Reshaping a minibinder against a Mor transcription activator domain protein

We start with a helical minibinder of 82 residues, which lays its third helix across a largely hydrophobic surface while the first and second helices make flanking contacts. Its target is a Mor transcription activator domain protein from Ethanoligenens harbinense. All the structures here are computed, so every effect on binding is a prediction, not a measurement.

The target: MELRHITVSDLKGEQRDLAETVGLETYLKLVRIFGGCNLYIYKADTILRIARDTEIRRRYNGRNLHELVAAFGMSERAVRKILSGRAYPARRVKQRRRAASSS

The starting design: NKEEYEEIKEDLEELKELMEDYLEEFEEEGKEKAAKKTATLIEIAEEDIEKIENGSDKSVDFFEAIYLLAFSLLVQVVEAAQ

In silico complex, binder last:
């Protein structure tokens, strides 16, 4: 049976819920490329923060810091901290000796 | 309403631009798995932007769920490629 013949009624539990939420076509695209991966769905608040920080970085032109402070309702320090990184989801530098030792 | 659809369309367009930047980087670095995953997320965003432009009968919530899911998966693709 090919994936294009799968219907929502063939799915159960959280997989069916996901397919109903984002549409079967989108769900099946994810199965083809992400199937079997150990993934998790980030909280909406986490994604919204990442999107905000990404937009701040994209709008920054070297001269509009106070415009960004006002537009996003944040402190100057918070905006400067965001601007010190490229874009989330950029990987943070961190030592991983204990987490990586099992390989 | 019409304003909500424009807002989520803009969000999807911004996410698509971000994904295109990462795709270019992954291709230059020879990271084939990350590139294929990112390209699939771009296809999803493009299709849903088009649905909004063509007057889809899907709700704003439908597109918001796709946005949040696609962004979450991009974060994980980038982390795995590091």
């Amino acid at each position: 049976m090919e994936l294009r013949h799968i219907t929502v009624s063939d799915l159960k539990g959280e997989q069916r819920d996901l397919a109903e939420t984002v549409g079967l076509e989108t769900y099946l695209k994810l199965v083809r490329i992400f199937g079997g991966c150990n993934l998790y769905i980030y909280k909406a608040d986490t994604i919204l923060r990442i999107a905000r920080d990404t937009e701040i970085r994209r709008r920054y032109n070297g001269r509009n810091l106070h415009e960004l402070v006002a537009a996003f309702g944040m402190s100057e320090r918070a905006v400067r901290k965001i601007l010190s990184g490229r874009a989330y989801p950029a990987r943070r530098v961190k030592q991983r000796r204990r987490a990586a030792s099992s390989s | 309403n019409k304003e909500e659809y424009e807002e989520i369309k803009e969000d999807l367009e911004e996410l698509k631009e971000l994904m295109e930047d990462y795709l270019e980087e992954f291709e230059e670095e020879g990271k084939e798995k990350a590139a294929k995953k990112t390209a699939t997320l771009i296809e999803i965003a493009e299709e849903d932007i088009e649905k909004i432009e063509n007057g889809s009968d899907k709700s704003v919530d439908f597109f918001e769920a796709i946005y949040l899911l696609a962004f979450s998966l991009l974060v994980q693709v980038v982390e795995a490629a590091q």

Along the binder's third helix, F62, I66 and L69 gather around target V22, L73 and V77 meet target F34, and F71 and V75 reach target I50. The second helix covers target K29, I33 and F34, and the first meets target T54 and R58. Each design is built on the running best and compared with it.

We begin with the replacement V75L, in the third helix, where valine touches target Y42 and I50. Predicted affinity rises, and this becomes the running best. Leucine keeps those neighbors and also reaches target Y88, so its extra length probably fills the site better.

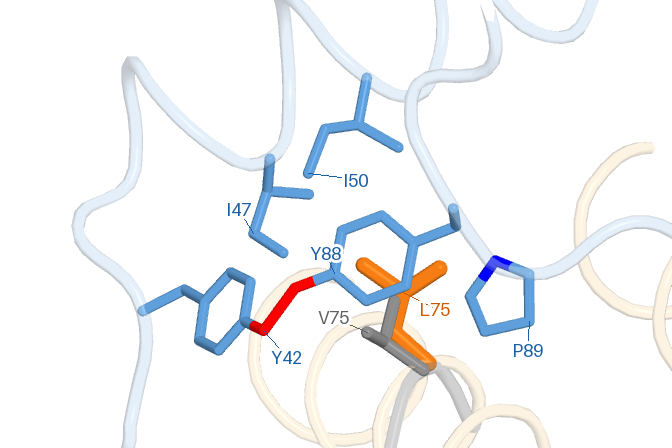
V75L beside target Y42, I50 and Y88, with the old side chain gray, the new one orange and target residues blue. Each close-up shows one of several predicted models, with close polar atoms joined by dashes; the text follows the consensus of the predictions, so the two can differ.

The next design combines K58R and Q76S. The binder's K58 is in a loop with no lasting target contact, while Q76 lies against target Y40 and Y42 and hydrogen-bonds to the Y40 backbone. Predicted affinity rises, and both replacements are kept. Serine preserves the hydrogen bond, arginine grazes target G23, and binder Y22 and E79 gain hydrogen bonds to target Y88 and Y42, respectively. A smaller residue may let the helix settle, though neither replacement is tested alone.

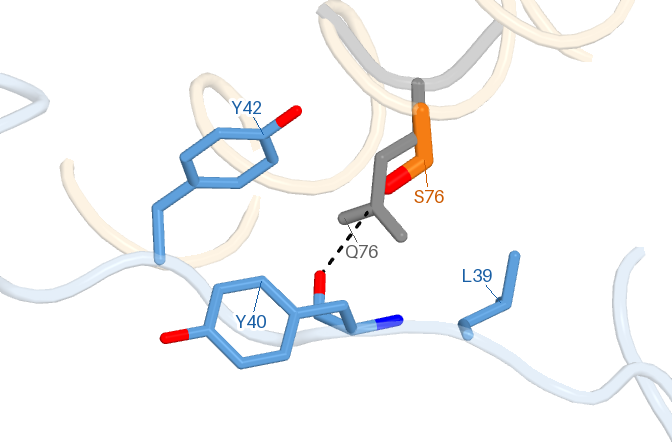
Q76S with target L39, Y40 and Y42.

Now take L68R with L75I. Binder L68 rests against target A44 and I47, and L75 against target Y42, I50 and Y88. Predicted affinity falls sharply, and the running best stands. The binder can no longer be placed reliably. A charge on a hydrophobic patch is a plausible cause, but isoleucine's different branching could also matter.

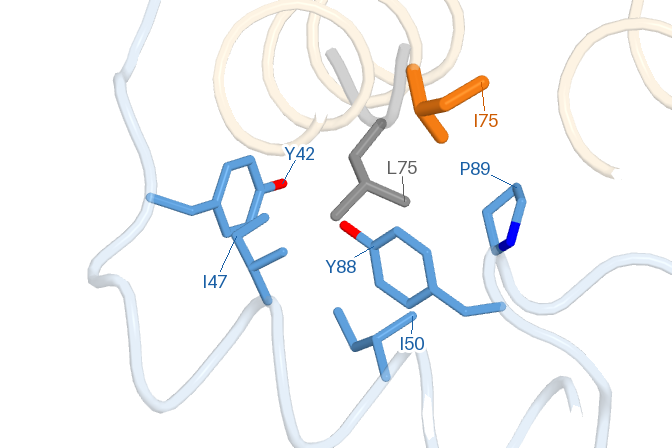
L75I, laid onto the earlier design's pose, among target Y42, I50 and Y88.

What about L75Y alone, replacing the leucine among target Y42, I50 and Y88? There is a large fall in predicted affinity, so leucine stays. Tyrosine touches the same residues, but elsewhere binder D21 loses its salt bridge to target R58, and binder F62 leaves target G23. The ring may be bulky enough to shift the whole binder.

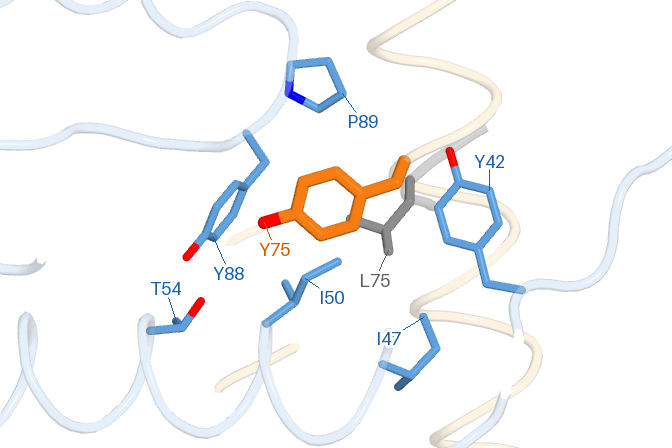
L75Y with target Y42, I50, T54 and Y88.

In the second helix, K37R changes a lysine lying against target I33 and F34. Predicted affinity is about unchanged, and we keep lysine. Arginine adds a hydrogen bond to the backbone of target I33, but the first helix loses contacts with target T54 and R58, perhaps cancelling the gain.

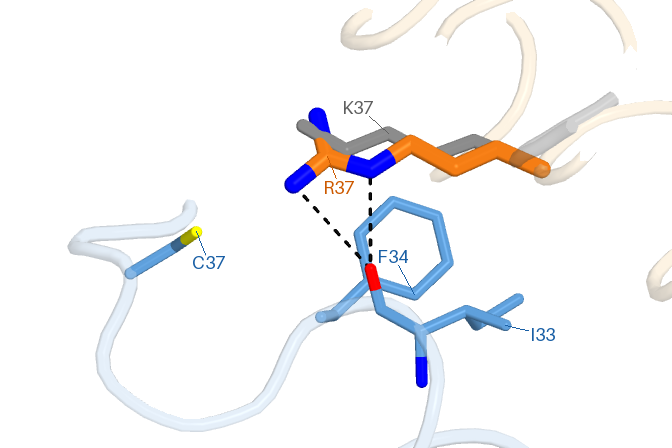
K37R with target I33, F34 and C37.

Another design pairs K37R with E14N, which removes a first-helix negative charge close to the target's E55. Predicted affinity holds roughly level, and neither is kept. Asparagine only brushes target E55 and R58, and arginine again bonds to the backbone of target I33. Any relief of repulsion may be offset as binder D21 and Y22 lose their polar links.

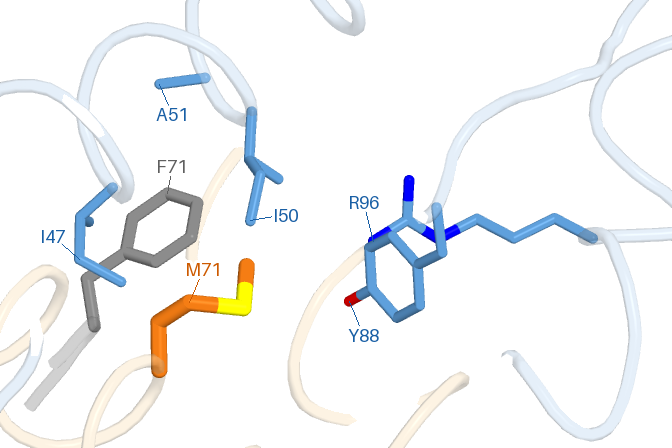
F71M with target I47, I50, A51 and Y88.

Alongside that design, and preceding it in the order tried, is L18D with F71M. Binder L18 touches target T54, and F71 spreads over target I47, I50 and A51. Predicted affinity falls steeply, and both are discarded. Aspartate makes no lasting contact, methionine reaches only target I47, and the salt bridges to target R58 disappear. Lost hydrophobic coverage is the likely cost, though we cannot divide it between the replacements.

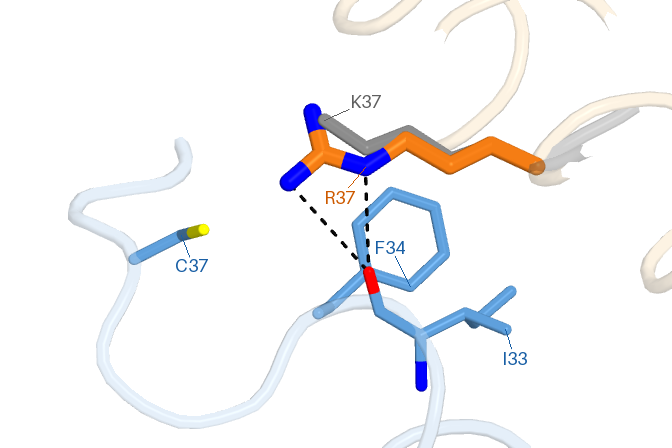
K37R, in the design that also carries E14N, beside target I33, F34 and C37.

Next come I44L, R58W and E79N. Binder I44 sits among target T26, K29 and L30, binder R58 grazes target G23, and E79 hydrogen-bonds to target Y42. Predicted affinity falls a long way, and none is kept. Leucine retains only target T26, while tryptophan and asparagine find no stable partner. Each loss could contribute.

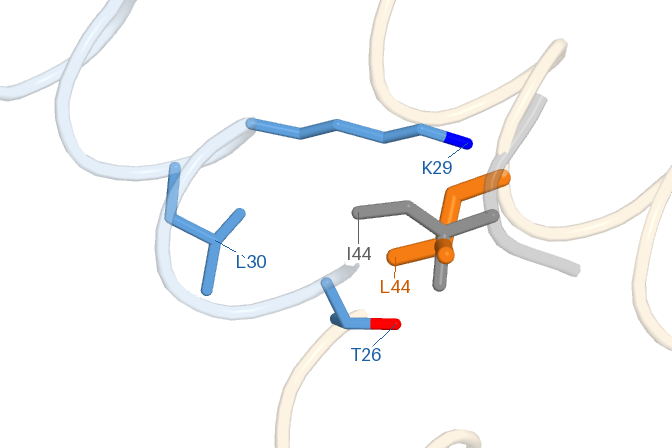
I44L with target T26, K29 and L30.

Y22R and Y67R replace a tyrosine bonded to the backbone of target Y88 and another lightly touching target I47 and A51. The result is a large fall in predicted affinity, so both tyrosines stay. R22 lies against target P89 and A90, R67 has no lasting contact, and the salt bridges to target R58 are lost. Added positive charge may be unwelcome near this arginine-rich part of the target.

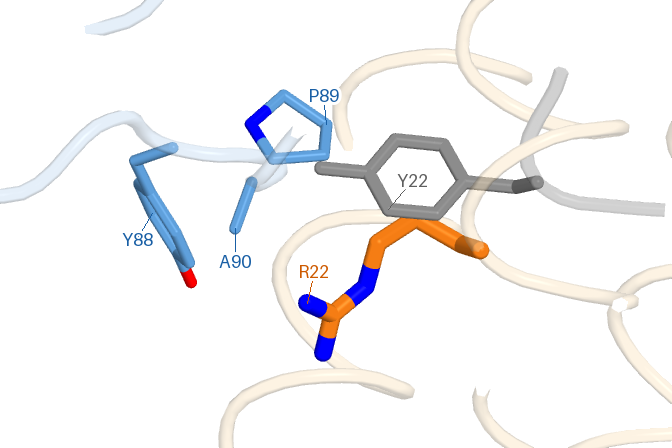
Y22R with target Y88, P89 and A90.

Consider K37D with L75V, reversing the charge beside target I33 and F34 and shortening the side chain among target Y42, I50 and Y88. Predicted affinity falls sharply, leaving the running best unchanged. No dependable binding arrangement emerges. Since the starting design tolerates valine, suspicion leans toward aspartate, without isolating it.

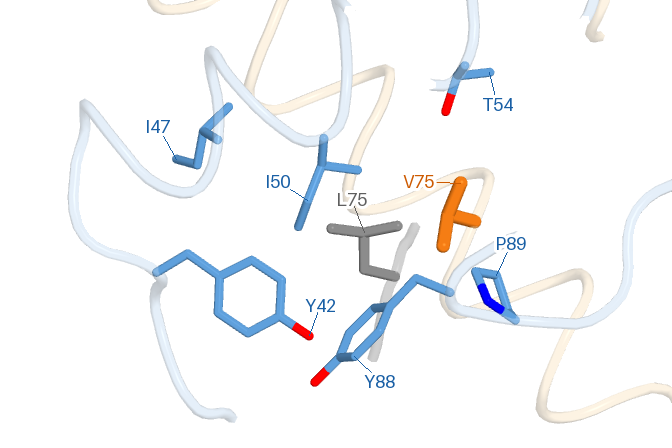
L75V with target Y42, I50 and Y88.

Now F71Y comes with L73A. The phenylalanine covers target I47, I50 and A51, and the leucine meets target L30, F34 and L39. Predicted affinity rises, and both enter the running best. Tyrosine keeps the same neighbors, alanine keeps only target F34, and binder T40 and L41 gain contacts with target K29 and I33, respectively. Less bulk at 73 may help the helices seat themselves, although the tyrosine could also be responsible.

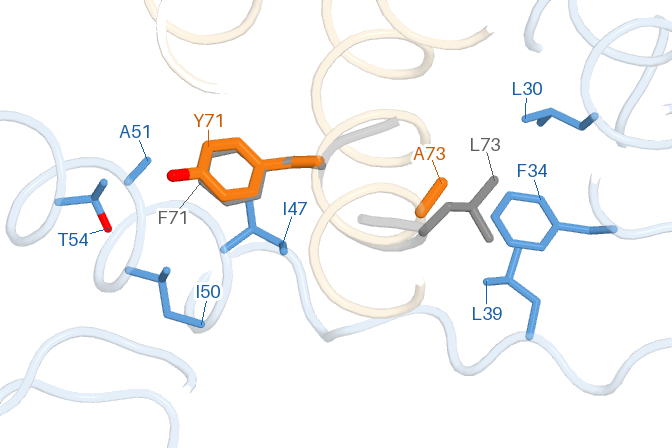
F71Y and L73A with target L30, F34, L39, I47, I50 and A51.

T40D changes the second-helix threonine touching target K29 and I33. Predicted affinity hardly moves, and threonine stays. Aspartate touches only target I33 and forms no salt bridge with K29, while binder K51 gains one with target E25. These shifts may simply balance.

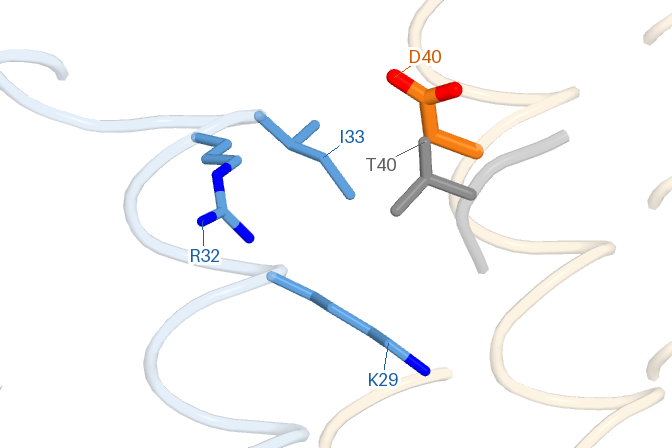
T40D with target K29, R32 and I33.

Then we have K36E, Y71F and L75V. Binder K36 has no lasting contact, Y71 covers target I47, I50 and A51, and L75 meets target Y42, I50 and Y88. Predicted affinity falls, and the design is set aside. Glutamate stays unengaged and phenylalanine keeps the ring's contacts, but valine trades target I50 and Y88 for P89. That fits the earlier preference for leucine, though the other replacements may contribute.

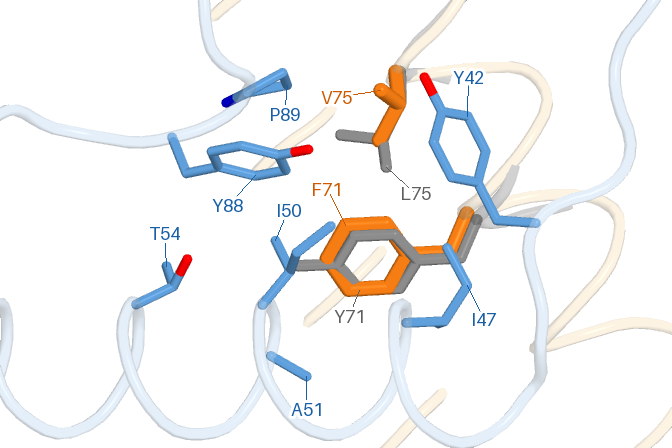
Y71F and L75V with target Y42, I47, I50, A51, Y88 and P89.

D48Y and Y71W enlarge an aspartate that skims target T26 and the ring over target I47, I50 and A51. Predicted affinity falls, so neither is carried forward. Y48 hydrogen-bonds to target T26 and the V22 backbone, and tryptophan keeps tyrosine's neighbors. However, binder T40 and L41 lose their recently gained contacts, suggesting that the added bulk displaces the second helix.

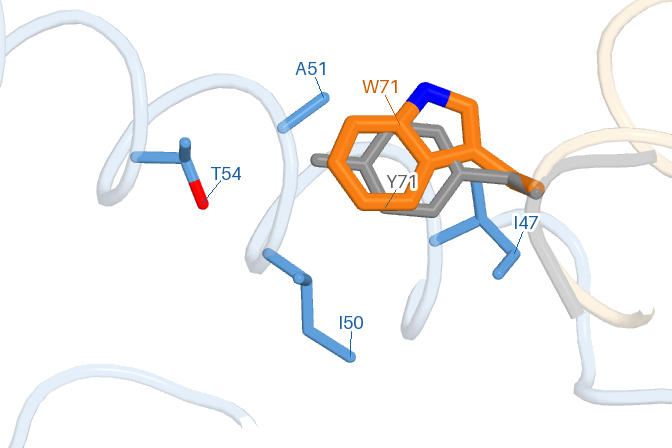
Y71W with target I47, I50, A51 and T54.

E47D, L68V and L69V each shorten a side chain. Binder E47 forms a salt bridge with target K29 near the like-charged E25, L68 touches target A44 and I47, and L69 touches target V22 and L30. Predicted affinity rises, making this the running best. Aspartate keeps the bridge, V68 keeps target A44, and V69 meets target V22 and I41. Binder K51, Y67 and S72 gain contacts with target E25, I47 and I41, respectively. Together, the shorter residues may allow a closer fit.

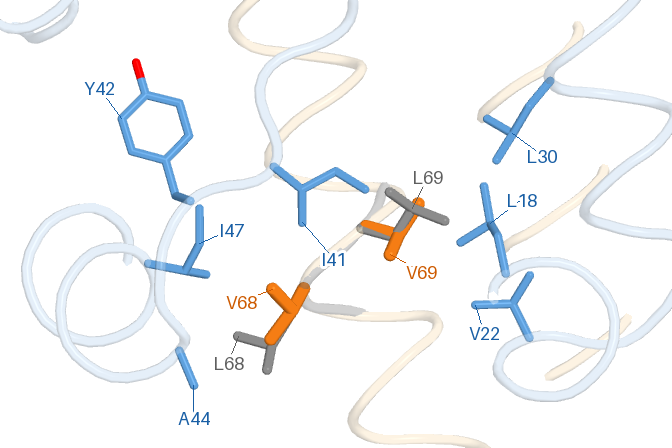
L69V and L68V with target V22, L30, I41, A44 and I47.

A73M lengthens an alanine that now touches target F34 and L39. Predicted affinity falls, and alanine remains. Methionine has the same partners, while binder S76 loses target F34 and binder T40 loses target K29. This position seems to have little spare room.

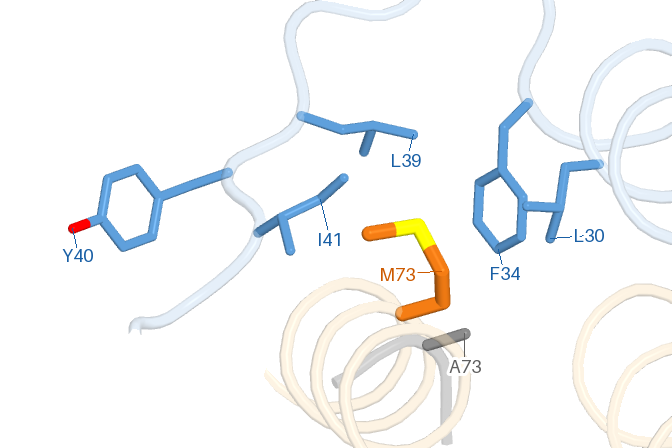
A73M with target L30, F34 and L39.

F62Y and V77Y sit toward opposite ends of the third helix, where phenylalanine touches target V22 and G23, and valine touches target F34. Predicted affinity falls greatly, and neither is kept. Y62 bonds to the backbone of target V22 but leaves G23, and Y77 stays on target F34 as binder S76 loses it. Crowding or a partly buried hydroxyl might be responsible, but the contacts do not explain so large a fall.

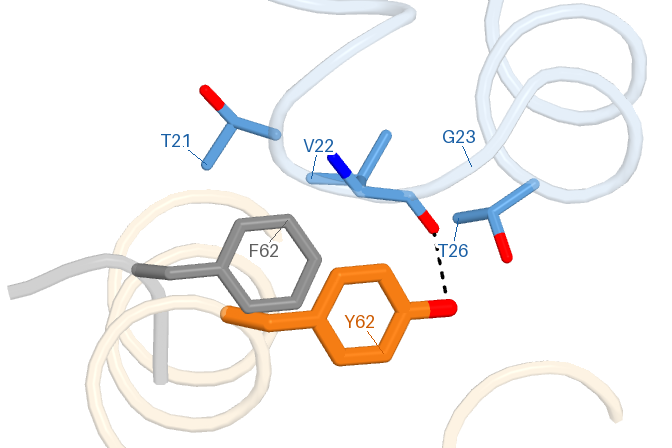
F62Y with target T21, V22, G23 and T26.

E43D and D47Y alter second-helix residues that form salt bridges with target R32 and K29, respectively. Predicted affinity falls steeply, and the running best stands. The binder's placement becomes uncertain. Tyrosine removes a charge and the shorter aspartate may not reach its partner, so both bridges are plausibly at risk.

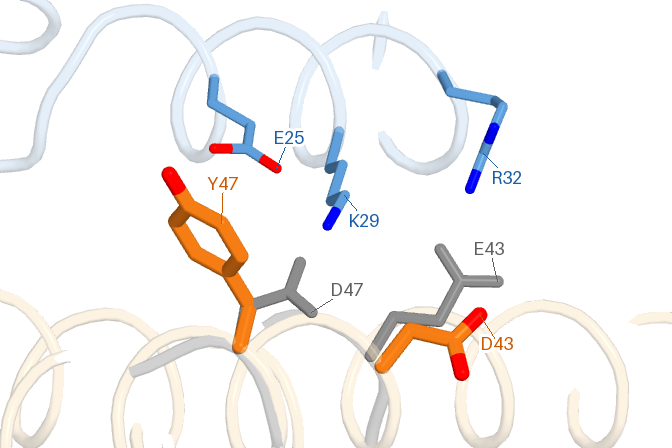
D47Y and E43D, laid onto the earlier design's pose, with target E25, K29 and R32.

The overall best design carries E47D, K58R, L68V, L69V, F71Y, L73A, L75 from the V75L replacement, and Q76S. Its predicted affinity is far above that of the start, and its interface is modelled with confidence.

Its sequence: NKEEYEEIKEDLEELKELMEDYLEEFEEEGKEKAAKKTATLIEIAEDDIEKIENGSDRSVDFFEAIYVVAYSALLSVVEAAQ

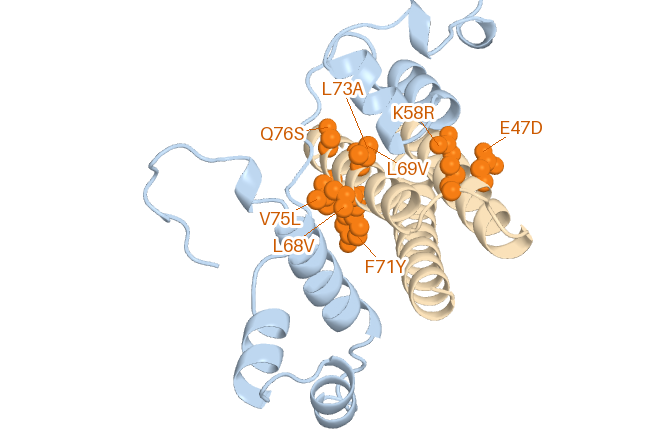
The whole final complex, with the target pale blue, the binder pale orange and side chains that differ from the start as orange spheres.

So what does this target want? The predictions favor a third helix with hydrophobic side chains of carefully matched size. At binder position 75, among target Y42, I50 and Y88, leucine does better than either valine or tyrosine. Position 71 suits an aromatic ring over target I47, I50 and A51, with tyrosine in the best combination. Position 73 favors alanine against target F34 and L39. Valines at 68 and 69 and serine at 76 belong to favorable combinations, and binder S72 supplies a hydrogen bond to the backbone of target Y42.

Around that core, the predictions favor keeping binder L18, I44, F62 and V77 as hydrophobic contacts, a long basic residue at 37, and acidic residues at 21, 43 and 47 facing target R58, R32 and K29. They argue against charges on the hydrophobic patches, extra bulk in the third helix, and disturbing the flanking salt bridges, although much of that evidence comes from combined replacements. An added hydrogen bond is not enough to raise predicted affinity when the surrounding fit suffers.